# Designing a nanobody against a Striga retrotransposon protein

The target is a retrotransposon protein from Striga, or possibly one domain of it: MRIEVKNGKSIRIWDKHWIPDFVGQEVQLLPGVERGIHWVSDLLQGDGRGWDEDKVRATFTTEFCNSVLSIKSLKPDQEDFWIWSLDRKGSLKPIDIVIKLKG

The starting nanobody, numbered sequentially along its chain, is: EVQLVESGGGLVQPGGSLRLSCAASGGTISRSFMGWFRQAPGKEREFVAAILVSRGSTAYADSVKGRFTISADNSKNTAYLQMNSLKPEDTAVYYCAKKDPDSSDDWGQGTLVTVSS

Modelled complex:
């Protein structure tokens, strides 16, 4: 399972499931990460349509930064959601089930 | 090892109701996604409903929205599917699934639901 980032308001920066190349792995945070950077939305530009690259590079190690900055799914008017990917029996193509993080 | 046991299937007339149960053992459902899937003869397995038990967030296939309700009871470690206004096209083997984000899916053996006059 993984999280698809949209507005980033429901995802903690240390969550193991939102950084595509590192799903299920402990997030590698740099020492001295600013107080008040807790949510993925804190890493976005003011319009929520792009990453604040300086904040991202100050928050994560290089490999994690490269994966974070590659995320193109940002949409400020949509909620973040879980994707539960299942292989259909007799098929290699997954079936994706979308479940919002907010109840 | 997680085990899932479905129950509550049977024969019902169109317009009728059934409630399916999925009792889990060997692991708690409280932080899991629980899901219902169905497979009719000659068809691929299809998604029916899912719940994130910790939050109560749900998702439904369009074909069952407004008729089916997924729920969970942590004290009984059980997920449910309330099926109302049943149609002949709901006839299938219904499977329960449990997913923790960091593990493989767990599946039940299935329970048969037949909707027929």
């Amino acid at each position: 399972m993984r999280i698809e980032v949209k507005n980033g308001k429901s995802i903690r920066i240390w969550d193991k499931h939102w950084i595509p190349d590192f799903v299920g792995q402990e997030v590698q945070l740099l020492p001295g990460v600013e107080r008040g950077i807790h949510w993925v939305s804190d890493l976005l530009q003011g319009d929520g349509r792009g990453w604040d690259e300086d904040k991202v590079r100050a928050t994560f190690t290089t490999e994690f930064c490269n994966s974070v900055l590659s995320i193109k799914s940002l949409k400020p008017d949509q909620e973040d959601f879980w994707i539960w990917s299942l292989d259909r029996k007799g098929s290699l193509k997954p079936i994706d089930i979308v479940i919002k993080l907010k109840g | 090892e997680v085990q899932l046991v479905e129950s509550g299937g049977g024969l019902v007339q169109p317009g009728g109701s059934l409630r399916l149960s999925c009792a889990a053992s060997g692991g708690t459902i409280s932080r899991s996604f629980m899901g219902w899937f169905r497979q009719a003869p000659g068809k691929e397995r299809e998604f029916v409903a899912a719940i994130l038990v910790s939050r109560g967030s749900t998702a439904y296939a369009d074909s069952v929205k407004g008729r089916f309700t997924i729920s969970a009871d942590n004290s009984k470690n059980t997920a449910y599917l309330q099926m109302n206004s049943l149609k002949p096209e709901d006839t299938a083997v219904y499977y329960c699934a449990k997913k923790d984000p960091d593990s493989s899916d767990d599946w039940g053996q299935g329970t048969l639901v037949t909707v027929s006059s």

All structures and outcomes described here are computed predictions, and none comes from an experiment.

1. What does D105A do in the binder's CDR3, where the aspartate hydrogen-bonds to the target's W84 and rests against it? The variant ranks better and becomes the working design. Alanine only grazes W84, and the binder's A50 loses its contact with that residue too. The lost contacts do not explain the gain, but a short, charged side chain may cost more to shield from water here than its hydrogen bond repays.

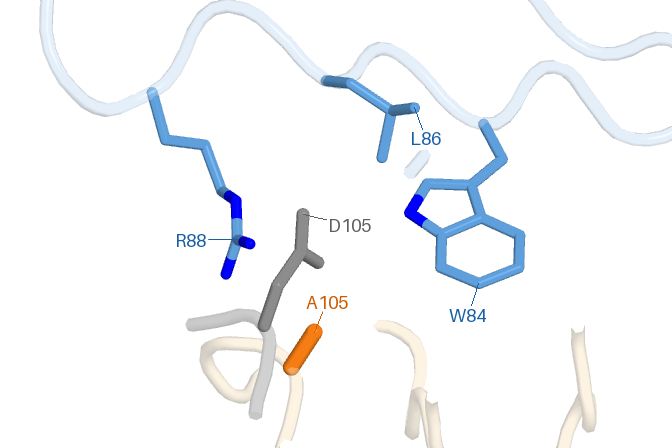
D105A beside the target's W84, L86 and R88, with the old side chain gray, the new one orange and target residues blue. The close-ups each come from a single predicted structure, whose polar contacts are dashed; a bond that most other predictions lack is treated as absent in the text.

2. How does G35E fare in CDR1, where the glycine lightly touches the target's W84? It ranks far worse, and no reliable binding pose is predicted. Glutamate probably brings both bulk and charge into a tight, nonpolar space beside the tryptophan.

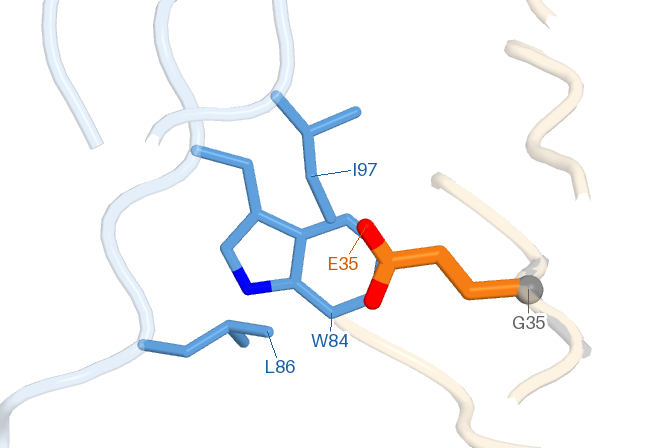
G35E laid onto the earlier design's pose, with the target's W84, L86 and I97.

3. What comes of S104G, at a CDR3 serine with no lasting contact with the target? This trial ranks worse. Glycine makes no stable contact either, so any explanation is indirect: its greater backbone freedom may loosen the loop.

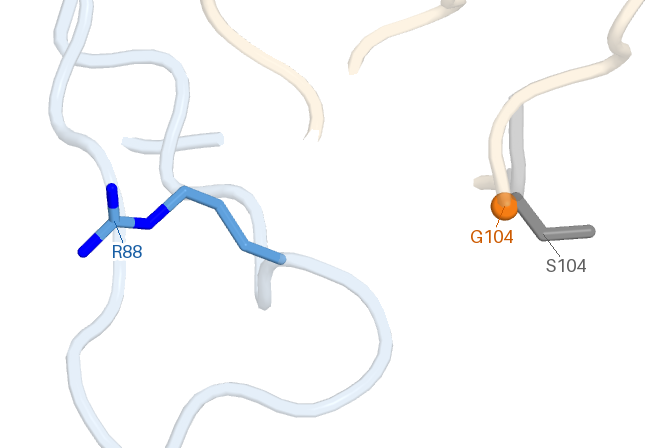
S104G shown with the target's R88.

4. In CDR3, K99 lies against the target's M1 and W84, so what follows from K99M? The result ranks worse. Methionine keeps W84 and reaches L86 but leaves M1. The binder's F33 and F37 also lose contact with W84, and its D102 no longer rests on the target's H17. Lysine's long carbon chain already offers nonpolar surface, and replacing it seems to unsettle its neighbors.

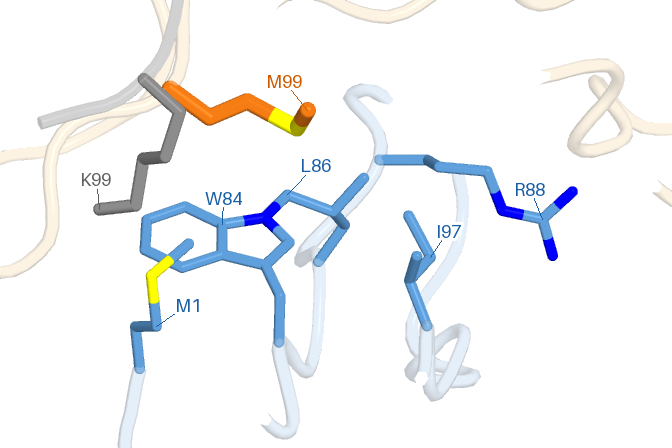
K99M among the target's M1, W84, L86, R88 and I97.

5. What happens when K99W replaces that lysine against the target's M1 and W84, while A105Q replaces the alanine grazing W84? The pair ranks worse. Tryptophan keeps both partners, glutamine settles against W84, and the binder's W107 reaches the target's L86. However, F33 leaves W84, D102 stops resting on H17, and P101 loses a backbone hydrogen bond to M1. The losses partly echo K99M and suggest that lysine fits its surroundings better, though the two substitutions cannot be separated.

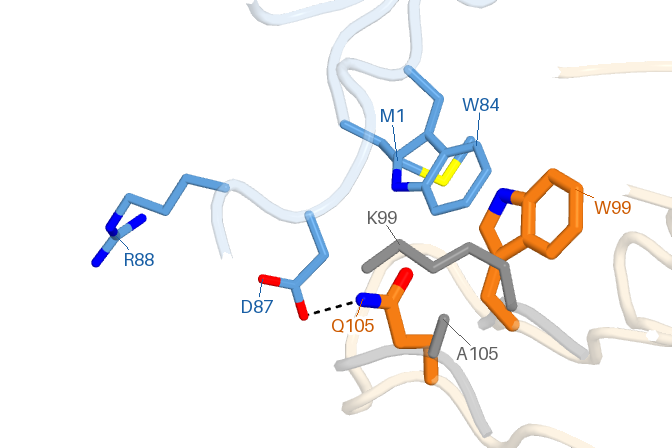
K99W and A105Q with the target's M1, W84, D87 and R88.

6. F33 in CDR1 nestles among the target's M1, W82, W84 and I99, while A105 just brushes W84. What is the effect of F33W together with A105T? The design ranks far worse and has no dependable pose. A larger ring could crowd this hydrophobic cluster, but this trial alone cannot clear the threonine.

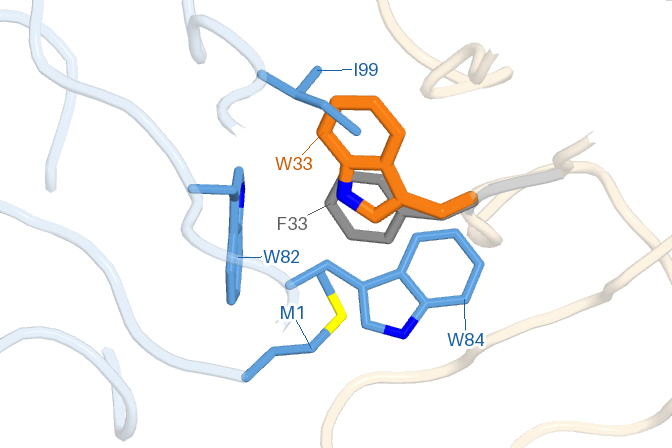
F33W laid onto the earlier design's pose, with the target's M1, W82, W84 and I99.

7. And F33M alone, replacing the ring that meets the target's M1, W82, W84 and I99? It too ranks far worse, with no convincing placement on the target. Methionine is hydrophobic but flexible, so the site probably needs the flat, rigid shape of phenylalanine as well as its nonpolar character.

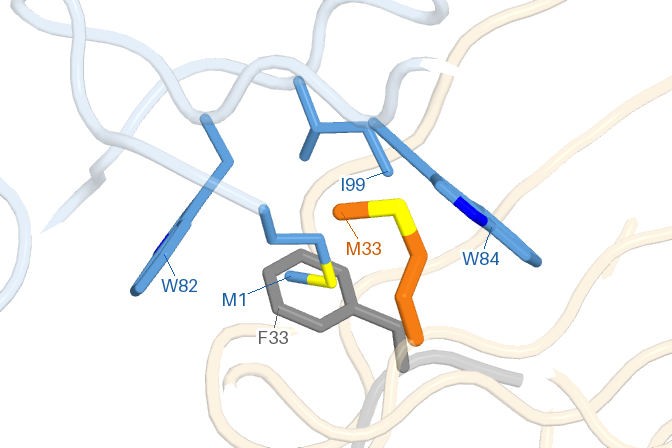
F33M with the target's M1, W82, W84 and I99.

8. Where do S103L and A105E lead, given that this CDR3 serine has no regular partner and the alanine only skims the target's W84? Together they rank better, and both enter the working design. Glutamate hydrogen-bonds to W84 and lies against both W84 and L86, while leucine finds no lasting contact. P101 gives up its backbone hydrogen bond to the target's M1, and D102 no longer rests on H17. Being longer than the original aspartate, glutamate may make the hydrogen bond from a more comfortable position, but the credit belongs to the pair.

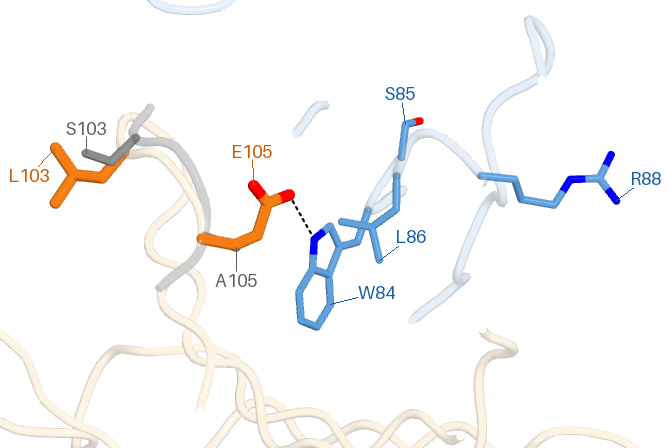
A105E and S103L with the target's W84, S85, L86 and R88.

9. A59 in CDR2 lightly touches the target's I97, V98 and I99, and P101 in CDR3 sits against its M1, H17 and W82. How do A59V and P101T turn out? They rank far worse, leaving the pose uncertain. Valine may crowd the target's strand, or threonine may lack the rigidity and fit of the proline ring. Either could be responsible.

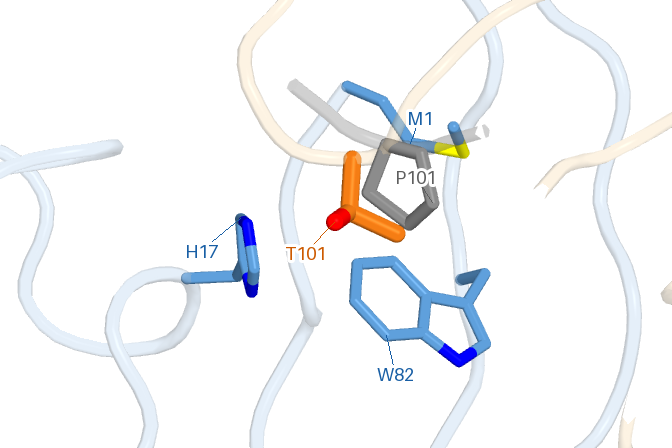
P101T with the target's M1, H17 and W82.

10. What about F33M, in the target's cluster of M1, W82, W84 and I99, combined with E105D, which shortens the side chain hydrogen-bonded to W84 and lying on L86? This combination ranks far worse, and no trustworthy pose emerges. F33M had that effect alone in trial 7, so little can be learned here about the aspartate.

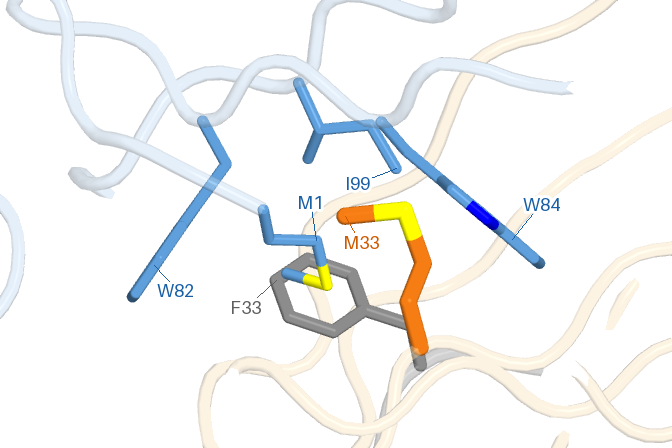
F33M shown against the target's M1, W82, W84 and I99.

11. How does the target's patch of M1, W82, W84 and I99 respond to F33Q, which swaps the ring against it for an amide? The variant ranks far worse and cannot be placed with confidence. Glutamine likely covers the patch poorly and gives up hydrogen bonds to water without finding replacements.

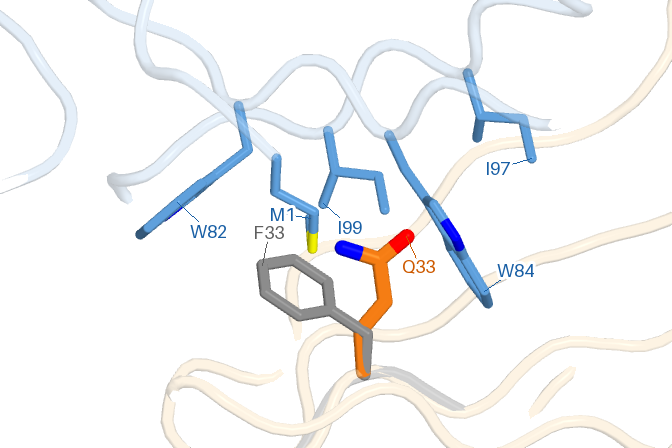
F33Q laid onto the earlier design's pose, with the target's M1, W82, W84, I97 and I99.

12. In CDR2, L52 brushes the target's W82, I99 and L101, and A59 brushes I97, V98 and I99. What do L52K and A59N bring? The design ranks far worse. Lysine still grazes W82 and I99 but loses L101, while asparagine rests on V98 and hydrogen-bonds to its backbone. A new hydrogen bond therefore does not guarantee a gain. Charge beside nonpolar residues, or extra bulk at 59, may outweigh it.

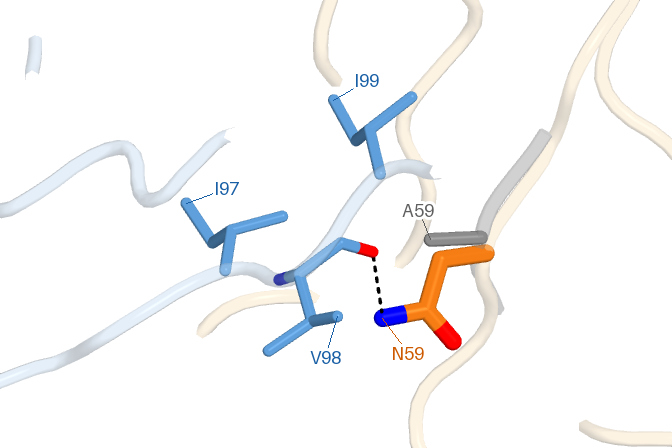
A59N beside the target's I97, V98 and I99.

13. What results from G35S, at the glycine next to the target's W84, plus R55I, at a CDR2 arginine that skims its L101 and G103? The two rank far worse, without a reliable pose. As with G35E, there may be no room for a side chain at 35, although a branched, nonpolar residue at 55 could also be the cause.

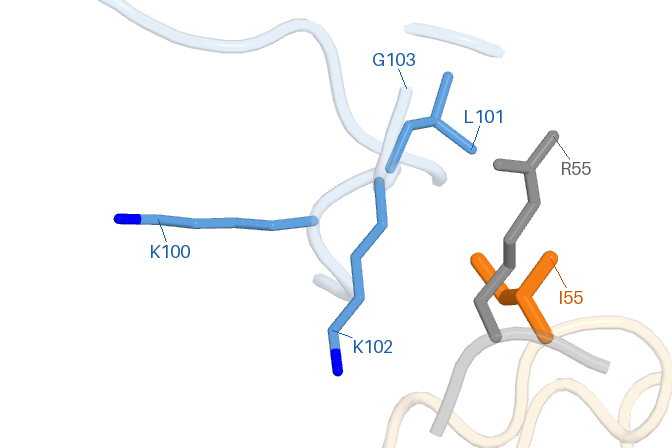
R55I with the target's K100, L101, K102 and G103.

14. Taken alone, what does R55Y do to that light contact with the target's L101 and G103? It ranks far worse, and the prediction settles on no clear pose. So slight a contact hardly explains this. A bulky, mostly nonpolar side chain may disturb CDR2 where the binder's S57 hydrogen-bonds to the backbone at the end of the target chain.

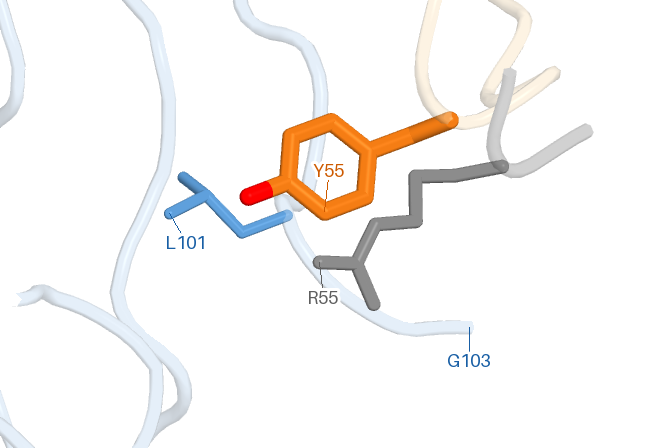
R55Y with the target's L101 and G103.

15. How does F33W do by itself, in place of the phenylalanine against the target's M1, W82, W84 and I99? The outcome ranks far worse, again with no credible pose. The tryptophan could thus account for trial 6 without the threonine. Since methionine and glutamine also fare badly, this site appears to select for size and shape as well as chemistry.

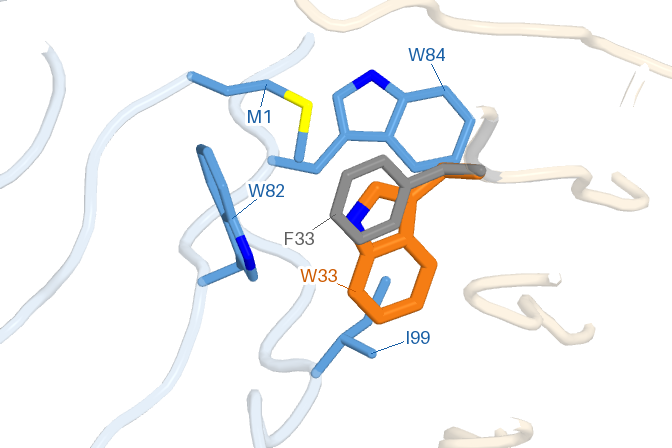
F33W on its own, laid onto the earlier design's pose, with the target's M1, W82, W84 and I99.

16. What does S104D change, at the CDR3 serine that has no consistent partner on the target? It ranks better and joins the working design. Aspartate makes no lasting contact itself, but in the binder's framework E44 now rests on the target's K93, and R45 on its L92. The cause is unclear. Negative charge may suit this lysine- and arginine-rich stretch of the target, or aspartate may steady a loop that glycine loosened.

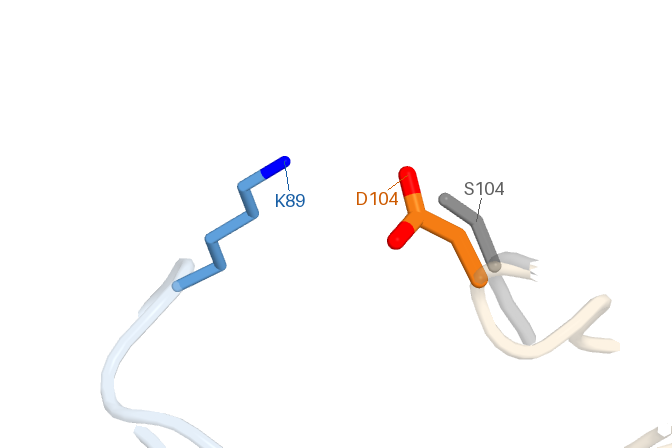
S104D shown with the target's K89.

17. With R55 now resting on the target's L101, what difference does R55S make? It ranks about the same, so the working design keeps arginine. Serine only brushes L101 and G103. Arginine's charge and reach therefore seem dispensable, and the earlier results at 55 may reflect a poor fit for bulky, nonpolar replacements.

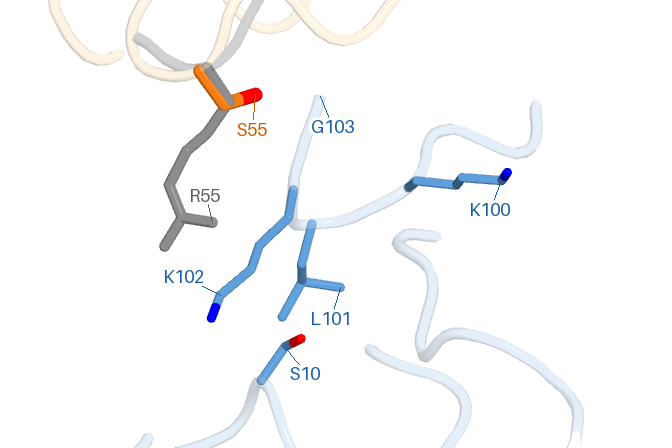
R55S with the target's S10, K100, L101, K102 and G103.

18. D102 in CDR3 forms a salt bridge with the target's K16 and a hydrogen bond to H17, so how does D102Y compare? It ranks far worse. Tyrosine lies against K16, H17 and G24 but makes neither polar interaction. The binder's E44 and R45 lose their contacts with K93 and L92, and R45 ends up near the target's like-charged R88. Added surface contact apparently cannot replace a well-placed charge pair.

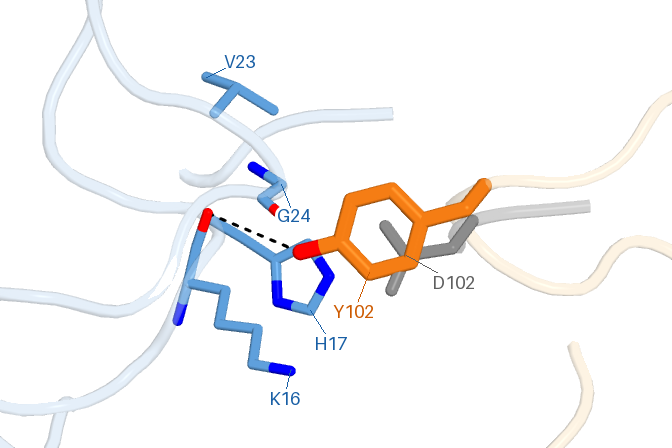
D102Y with the target's K16, H17, V23 and G24.

The best design overall is the one from trial 16, which differs from the start by S103L, S104D and D105E. It ranks far better than the starting nanobody, although its predicted interface is only moderately confident.

Its sequence is: EVQLVESGGGLVQPGGSLRLSCAASGGTISRSFMGWFRQAPGKEREFVAAILVSRGSTAYADSVKGRFTISADNSKNTAYLQMNSLKPEDTAVYYCAKKDPDLDEDWGQGTLVTVSS

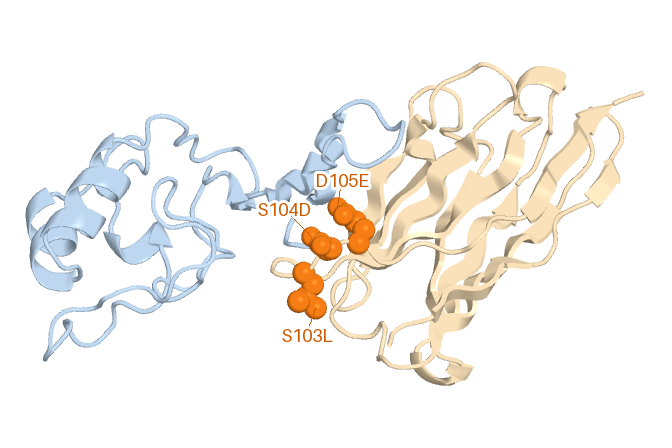
The whole final complex, with the target pale blue, the binder pale orange and the side chains that differ from the start as orange spheres.

The predictions favor a binder that closely covers the target's hydrophobic surface of M1, W82, W84, L86, I97 and I99. Phenylalanine at binder position 33 is the clearest requirement, since every replacement tried loses the predicted pose. The binder's F37, F47, A50 and A97 extend this nonpolar face, though they were never varied. Lysine is preferred at 99, against M1 and W84, and glycine at 35 seems to leave needed room. P101, L52 and A59 are sensible to keep, with the caveat that they were changed only in pairs.

Around that core, the predictions favor acidic side chains in CDR3: aspartate at 102 for the target's K16 and H17, aspartate at 104 for an apparently indirect benefit, and glutamate at 105 against W84 and L86, whose gain came together with leucine at 103. In CDR2, S57 holds the target's backbone at K100, K102 and G103, while position 55 accepts arginine or serine. The changes they disfavor are reshaping the ring at 33, putting bulk and charge at 35, replacing K99 with a hydrophobic residue, loosening 104 with glycine, and placing tyrosine at 55 or 102.